# Substitutions in a nanobody against an FeS cluster biogenesis protein

The target is an FeS cluster biogenesis domain-containing protein from Bacillales.

Target sequence: MNSETYIDFIFARKAADSGFSQEIDSLLAELFPSKRISWYLDEKVSEGADVVIAEIKGMSPFQNEDEAIEFIEQRAGDTFWEYLQGYKIFIYPNKRGCGSCGTH

Starting nanobody, numbered sequentially along the chain: EVQLVESGGGVVQPGGSLRLSCAASGFIFDYSGMSWVRQAPGKGPEWVSSINGNGSNILYADSVKGRFTISRDNSKNTLYLQMNSLRPEDTALYYCAKEGLRNRTLEYSSQGTLVTVSS

The two are predicted to dock like this:
């Protein structure tokens, strides 16, 4: 079962040397091993902080936001949670056969 | 650090209306779920309503459905609760709370605002 899946994460840490985007890329690769999910990382300039916005898109087995959150809670390590400042999750379950109707 | 400041409480007659506000700071407001929780005298906390970061998922306790409306203004970092058709049993101290990112536990860091519904 496959759902169109969109996830935005905001990550931040105290400003440091380079490599924050690469570290986030590695964390996301560990969190989402599926080839059906990909992401774009957008670095932001902020005083005293390194900030990365991750835009995640793909197909997942999640049926709703709660399932995605549970998956993340079970798989993500402490560093992920240390950096995470917020998320938005949009799950559109596959309801093929009606592209425009709100019912079955 | 998370800071939440409620306002808008007061004394109102049954059937009246009040609008509560919650000013938030110390976190990225529009990426966090928010809730209203109330505590009546001598009782434990009762969840009232929740809204996710972009406002697309809204939940109400059965006791307030159709009477209360939760909303948020992400440009002002402010959460609202419009309370209509107030009843004596709505008398409580009302708190706003931020949903934690890990484990989604509610975080309270405020004094609340008192709502008294009495003739």
């Amino acid at each position: 079962m496959n759902s169109e899946t969109y996830i935005d994460f905001i990550f931040a840490r105290k400003a440091a040397d380079s490599g924050f985007s690469q570290e986030i890329d590695s964390l996301l690769a560990e969190l989402f091993p599926s080839k059906r999910i990909s992401w774009y990382l957008d670095e932001k300039v902020s005083e005293g902080a390194d900030v990365v916005i991750a835009e995640i898109k793909g197909m997942s087995p999640f049926q709703n936001e709660d399932e995605a959150i549970e998956f993340i809670e079970q798989r993500a390590g402490d560093t992920f949670w240390e950096y995470l400042q917020g998320y938005k999750i949009f799950i559109y379950p596959n309801k093929r056969g009606c592209g425009s109707c709100g019912t079955h | 650090e998370v800071q939440l400041v409620e306002s808008g409480g007061g004394v109102v007659q049954p059937g009246g209306s009040l609008r509560l506000s919650c000013a938030a700071s110390g976190f990225i407001f529009d990426y966090s779920g928010m809730s209203w929780v109330r505590q009546a005298p001598g009782k434990g906390p009762e969840w009232v309503s929740s809204i996710n970061g972009n406002g697309s998922n809204i939940l109400y306790a059965d006791s307030v459905k159709g009477r209360f409306t939760i909303s948020r203004d992400n440009s002002k970092n402010t959460l609202y609760l419009q309370m209509n058709s107030l009843r004596p049993e709505d008398t409580a101290l009302y708190y706003c709370a931020k949903e934690g990112l890990r484990n989604r536990t509610l975080e309270y860091s405020s004094q609340g605002t008192l709502v008294t519904v009495s003739s």

All structures and binding outcomes here are computed rather than measured.

## 1. Tyr31Gly

Problem: The binder's Tyr31 lies against the target's strand residues Asp8, Ile10, Gly86, Tyr87 and Lys88, with a backbone-to-backbone hydrogen bond to Tyr87. What does Tyr31Gly do?

Solution: The variant is predicted to bind worse, so the starting design remains the incumbent, the best so far. No reliable binding geometry emerges. Glycine could still form the backbone bond, which suggests that the missing ring matters.

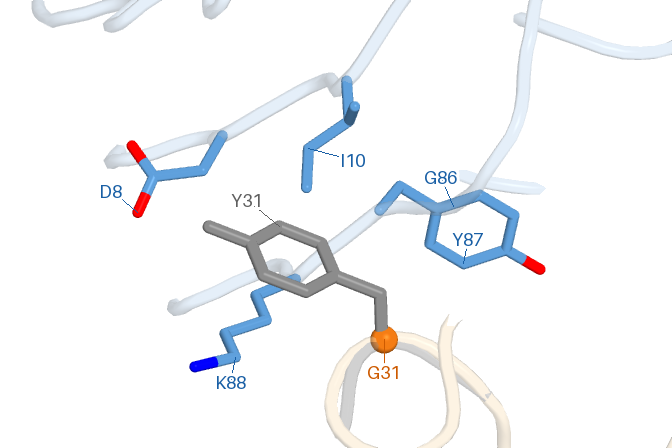
Tyr31Gly on the earlier pose, with the old side chain gray, the new residue orange, and target Asp8, Ile10, Gly86, Tyr87 and Lys88 blue. Dashes in these pictures mark polar contacts in a single prediction; the text counts only contacts that most of the models share.

## 2. Leu101Pro

Problem: The binder's Leu101 touches target Trp81 and the stretch from Leu84 to Tyr87. How does Leu101Pro compare?

Solution: It is predicted to bind better and becomes the incumbent. Proline keeps only the Leu84 and Tyr87 contacts, so packing does not explain the gain. Its ring restricts the backbone and may hold the loop in a useful shape.

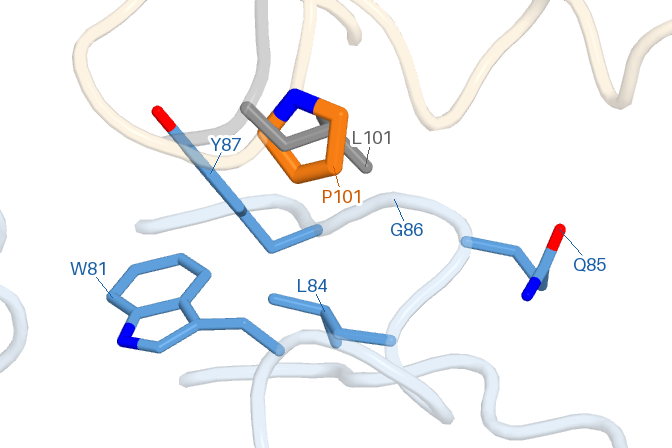
Leu101Pro with target Trp81, Leu84, Gln85, Gly86 and Tyr87.

## 3. Arg102Asn

Problem: The binder's Arg102 forms a salt bridge with Asp78 and rests on Trp81, both helical target residues. What follows from Arg102Asn?

Solution: The substitution is predicted to be very damaging, and the binder's placement becomes uncertain. Short, neutral asparagine cannot form the salt bridge and probably covers less of the tryptophan.

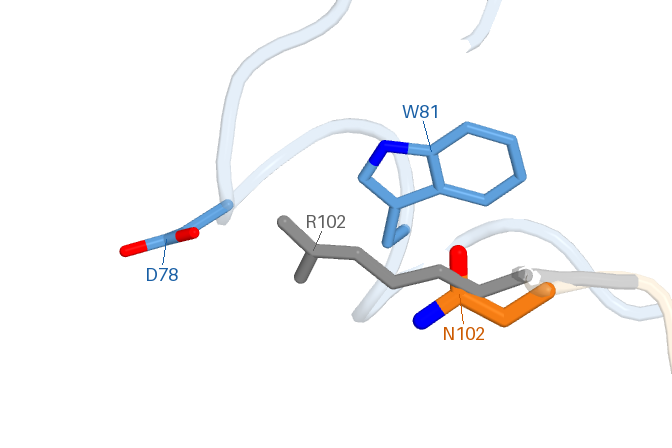
Arg102Asn with target Asp78 and Trp81.

## 4. Pro101Met

Problem: The incumbent's Pro101 sits against target Leu84 and Tyr87. What happens with Pro101Met?

Solution: This variant is predicted to bind far worse, with no dependable model of the complex. Methionine is hydrophobic too, but like leucine it leaves the backbone freer, which may be the cost.

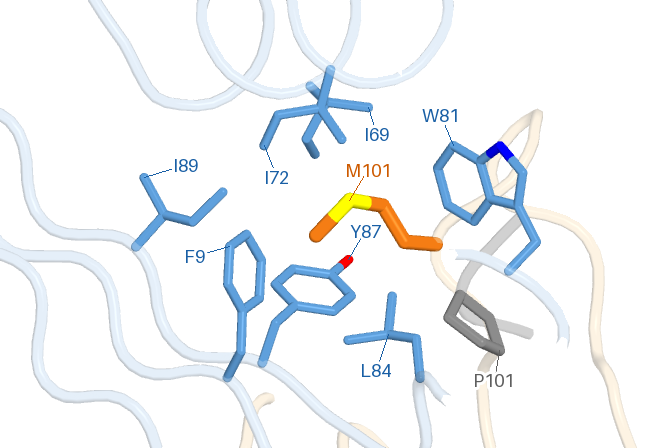
Pro101Met with target residues including Trp81, Leu84 and Tyr87.

## 5. Asp30Ser

Problem: The binder's Asp30 touches target Lys88 and forms a salt bridge with it. How does Asp30Ser fare?

Solution: It is predicted to be strongly damaging, and its contacts cannot be assigned with confidence. Serine lacks the charge that complements lysine, though aspartate could also matter for the shape of its own loop.

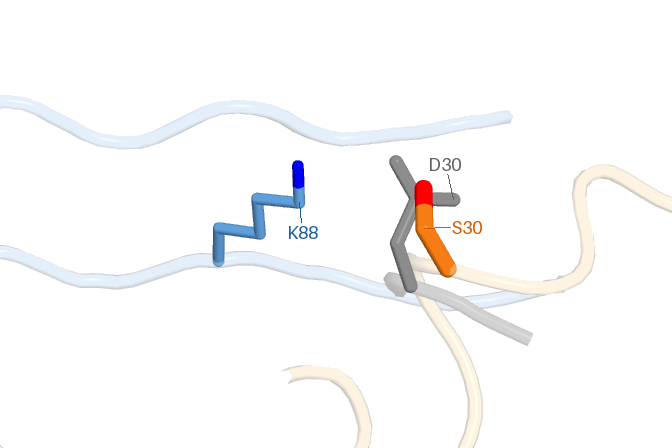
Asp30Ser beside target Lys88.

## 6. Ile28Phe

Problem: In the incumbent, Ile28 leans on target Ile10. What is the effect of Ile28Phe?

Solution: The variant is predicted to bind far better, and Phe28 joins Pro101 in the incumbent. The ring touches both Ile10 and Gln85. Isoleucine also reached both in the starting design, so the gain may come from how well a broad, flat side chain covers these strand residues.

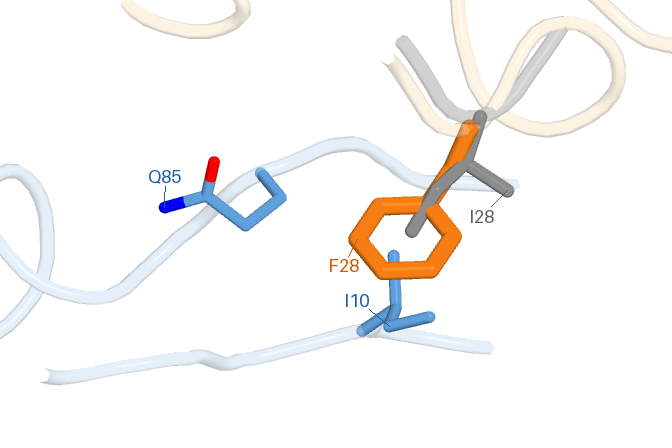
Ile28Phe with target Ile10 and Gln85.

## 7. Tyr31Leu

Problem: The binder's Tyr31 still spans target Asp8, Ile10 and Gly86 through Lys88. What does Tyr31Leu change?

Solution: Predicted binding is far worse, and no trustworthy arrangement is found. Hydrophobicity alone seems insufficient here, perhaps because branched leucine cannot lie across the strands as a ring does.

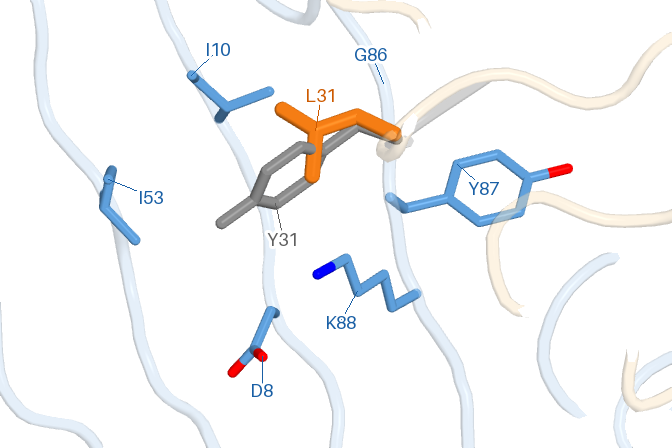
Tyr31Leu on the earlier pose, near target Ile10, Ile53, Tyr87 and Lys88.

## 8. Ser32Thr

Problem: The binder's Ser32 only grazes target Gln85. How does Ser32Thr, which adds a methyl group, compare?

Solution: It is predicted to be tolerated, with no clear change, and the incumbent keeps serine. Threonine makes the same glancing contact, so the methyl probably has little to engage.

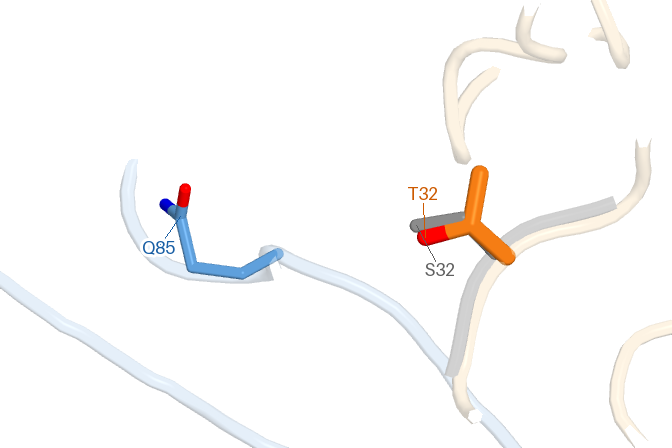
Ser32Thr beside target Gln85.

## 9. Tyr31Thr

Problem: The binder's Tyr31 covers the target strands around Ile10 and bonds to the Tyr87 backbone. What comes of Tyr31Thr?

Solution: The substitution is predicted to be highly damaging, leaving the binding mode unclear. Threonine generally suits strand geometry, but like glycine and leucine it probably cannot replace the aromatic surface.

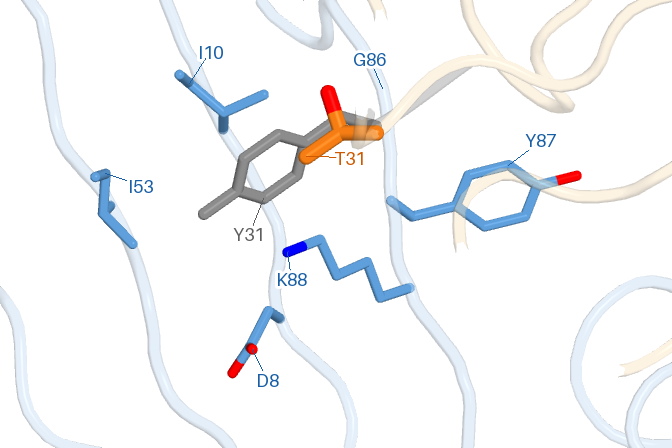
Tyr31Thr on the earlier pose, near target Asp8, Ile10, Tyr87 and Lys88.

## 10. Asp30Gln+Asn54Met

Problem: The binder's Asp30 pairs with target Lys88, while its Asn54 rests on target Phe90. What does Asp30Gln+Asn54Met do?

Solution: The pair is predicted to bind far worse and cannot be placed reliably. Losing aspartate fits the Asp30Ser result, but methionine also removes a polar amide, and the two effects cannot be separated.

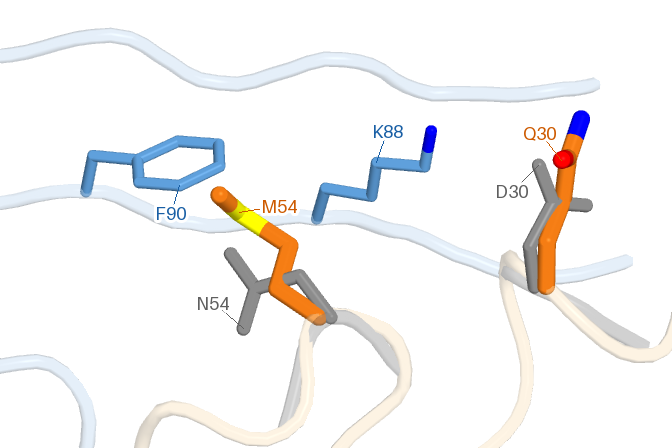
Asp30Gln+Asn54Met on the earlier pose, with target Lys88 and Phe90.

## 11. Arg102Asn

Problem: The binder's Arg102 still engages target Asp78 and Trp81. How does Arg102Asn fare with Phe28 present?

Solution: Once again it is predicted to bind far worse, without a convincing docked structure. The gain at position 28 apparently cannot compensate for losing arginine's charge and reach.

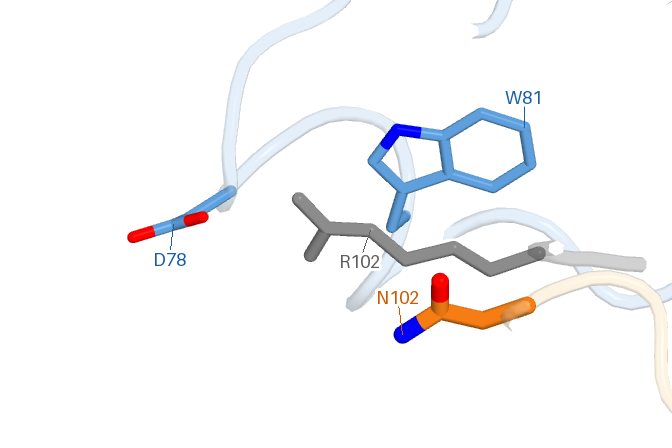
Arg102Asn near target Asp78 and Trp81.

## 12. Asn52Tyr+Gly55Glu

Problem: The binder's Asn52 hydrogen-bonds to target Glu65, and its Gly55 has no consistent target contact. What happens with Asn52Tyr+Gly55Glu?

Solution: The combination is predicted to be advantageous, and both substitutions enter the incumbent. Tyr52 merely brushes Glu65, and Glu55 finds no lasting partner. Elsewhere, binder Asn54 gains a hydrogen bond to the target's Ile89 backbone, binder Asn57 gains one to Glu65, and Pro101 reaches target Gln85. Meanwhile Asp30 loses its packing and salt bridge with Lys88. The benefit may come from this resettling, and neither substitution can be credited alone.

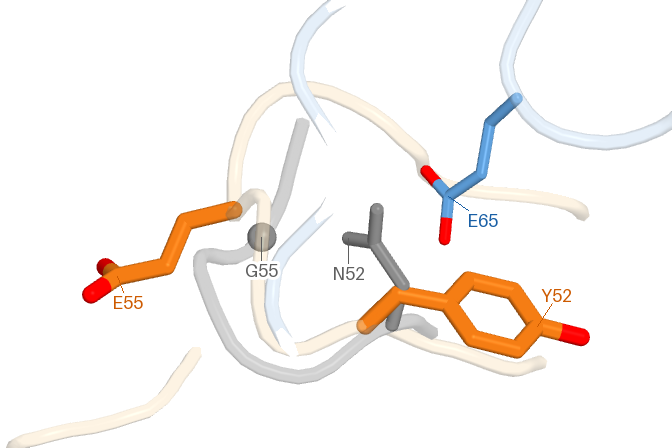
Asn52Tyr+Gly55Glu with target Glu65.

## 13. Gly53Ala

Problem: The binder's Gly53 lightly contacts target Tyr87 and Lys88. What is the effect of Gly53Ala?

Solution: The variant is predicted to bind worse. Alanine presses against Lys88 and binder Tyr52 settles on target Glu65, but the Asn57 hydrogen bond to Glu65 disappears. The methyl may nudge the loop away from a better polar arrangement.

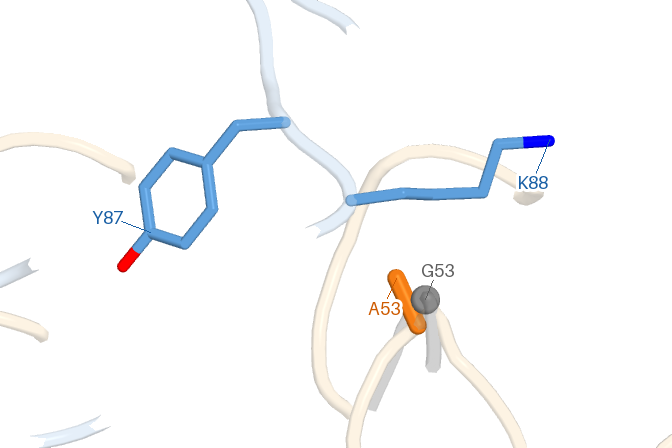
Gly53Ala with target Tyr87 and Lys88.

## 14. Pro101Met

Problem: The binder's Pro101 now touches target Leu84, Gln85 and Tyr87. What does Pro101Met do in this setting?

Solution: It is predicted to be very damaging. Methionine keeps Leu84 and Tyr87, loses Gln85 and reaches target Ile69, Ile72 and Trp81. As with leucine, wider contact fails to beat proline, which supports a role for backbone constraint.

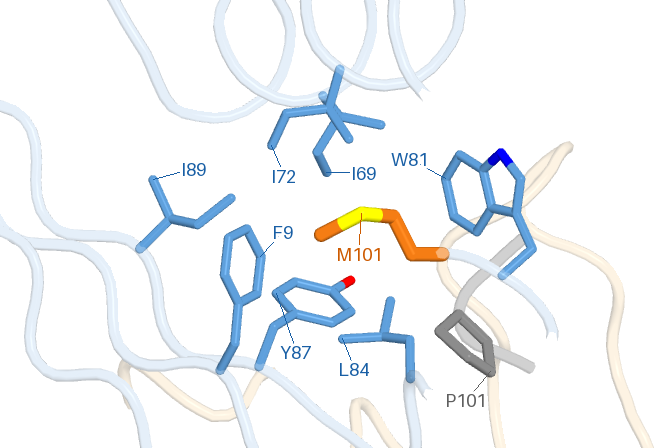
Pro101Met with target residues including Ile69, Ile72, Trp81, Leu84 and Tyr87.

## 15. Tyr31Phe+Gly53Ala

Problem: The incumbent's Tyr31 contacts target Ile10 and Gly86 through Lys88, while its Gly53 skims Tyr87 and Lys88. How does Tyr31Phe+Gly53Ala compare?

Solution: Predicted binding is worse. Phe31 retains tyrosine's contacts and adds target Asp8 and Phe9, and Ala53 meets Lys88. Binder Tyr52 lies against target Glu65 and hydrogen-bonds to Asp66, while binder Asn54 bonds to Glu65. These additions do not explain the decline, but Gly53Ala is the likelier cause, being unfavorable alone.

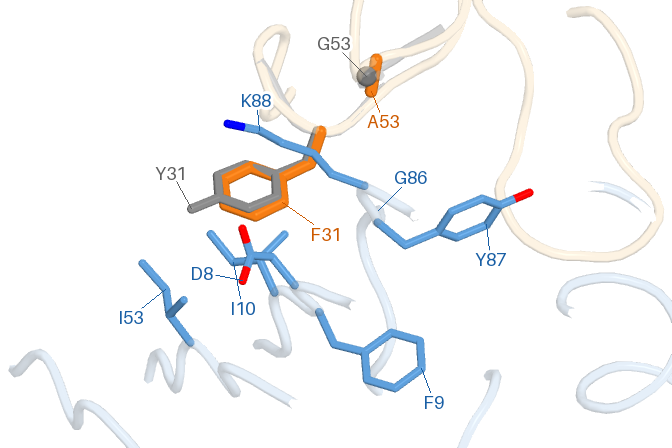
Tyr31Phe+Gly53Ala with target residues including Asp8, Phe9, Ile10, Tyr87 and Lys88.

## 16. Tyr31Trp+Tyr52Asn

Problem: The binder's Tyr31 lies over target Ile10 and Gly86 through Lys88, and its Tyr52 just reaches target Glu65. What follows from Tyr31Trp+Tyr52Asn?

Solution: This variant is predicted to bind far worse. Trp31 keeps the backbone bond and adds target Asp8, Phe9 and Ile53, and Asn52 regains its Glu65 hydrogen bond. However, binder Asn54 loses its bond to target Ile89, and Pro101 leaves Gln85. The bulkier ring, the reversion or both may disturb the fit.

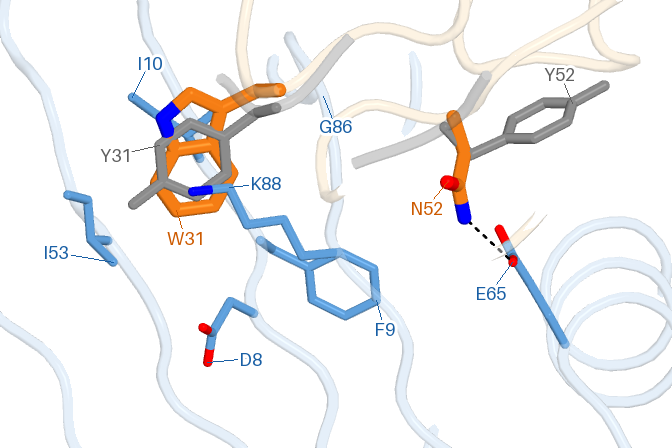
Tyr31Trp+Tyr52Asn with target residues including Phe9, Ile10, Ile53 and Glu65.

## 17. Tyr31Phe

Problem: The binder's Tyr31 touches target Ile10, Gly86, Tyr87 and Lys88. What does Tyr31Phe do alone?

Solution: It is predicted to be tolerated, about level with the incumbent, which keeps tyrosine. Phenylalanine preserves those contacts and the backbone bond, and adds target Asp8. The hydroxyl thus appears dispensable, further implicating alanine in variant 15.

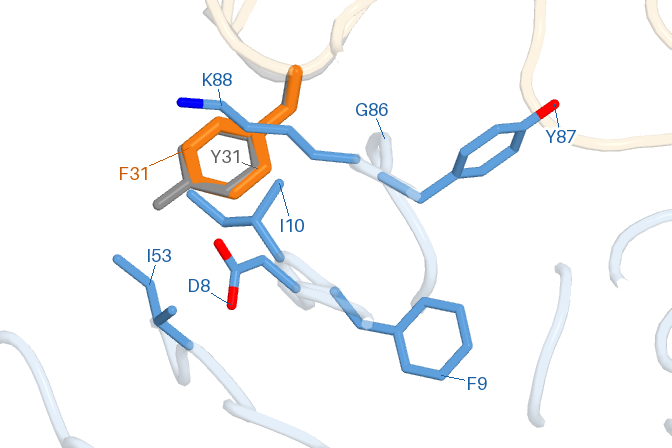
Tyr31Phe with target residues including Asp8, Ile10, Gly86, Tyr87 and Lys88.

## What this target wants from a binder

The best design carries Ile28Phe+Asn52Tyr+Gly55Glu+Leu101Pro. It has a confidently modelled interface and is predicted to bind far better than the start.

Final sequence: EVQLVESGGGVVQPGGSLRLSCAASGFFFDYSGMSWVRQAPGKGPEWVSSIYGNESNILYADSVKGRFTISRDNSKNTLYLQMNSLRPEDTALYYCAKEGPRNRTLEYSSQGTLVTVSS

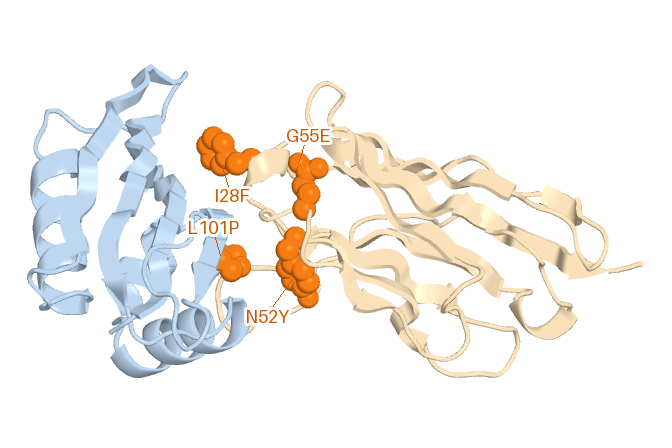
The final complex, with the target pale blue, the binder pale orange and the side chains that differ from the start as orange spheres.

Against the target's strands, the predictions favor aromatic rings: phenylalanine at binder position 28, over Ile10 and Gln85, and tyrosine or phenylalanine at 31, whose backbone pairs with Tyr87.

Toward the helices, they favor proline at binder position 101 and arginine at 102, which meets target Asp78 and Trp81. Binder Asn103 makes a backbone hydrogen bond to target Glu73, and binder Arg104 forms salt bridges with target Glu65 and Asp66 while touching Ile69, though neither position is varied here.

The predictions also favor binder Tyr52 and Glu55 together, with glycine kept at 53. In that setting, Asn54 and Asn57 hydrogen-bond to the target's Ile89 backbone and Glu65, respectively. Binder Asp30 is the safer choice at its position, although its salt bridge is absent from the final model.

The substitutions to avoid, on these predictions, are nonaromatic residues at 31, methionine at 101, asparagine at 102, serine at 30 and alanine at 53, along with the pairs Asp30Gln+Asn54Met and Tyr31Trp+Tyr52Asn. Touching more of this target does not by itself improve predicted binding.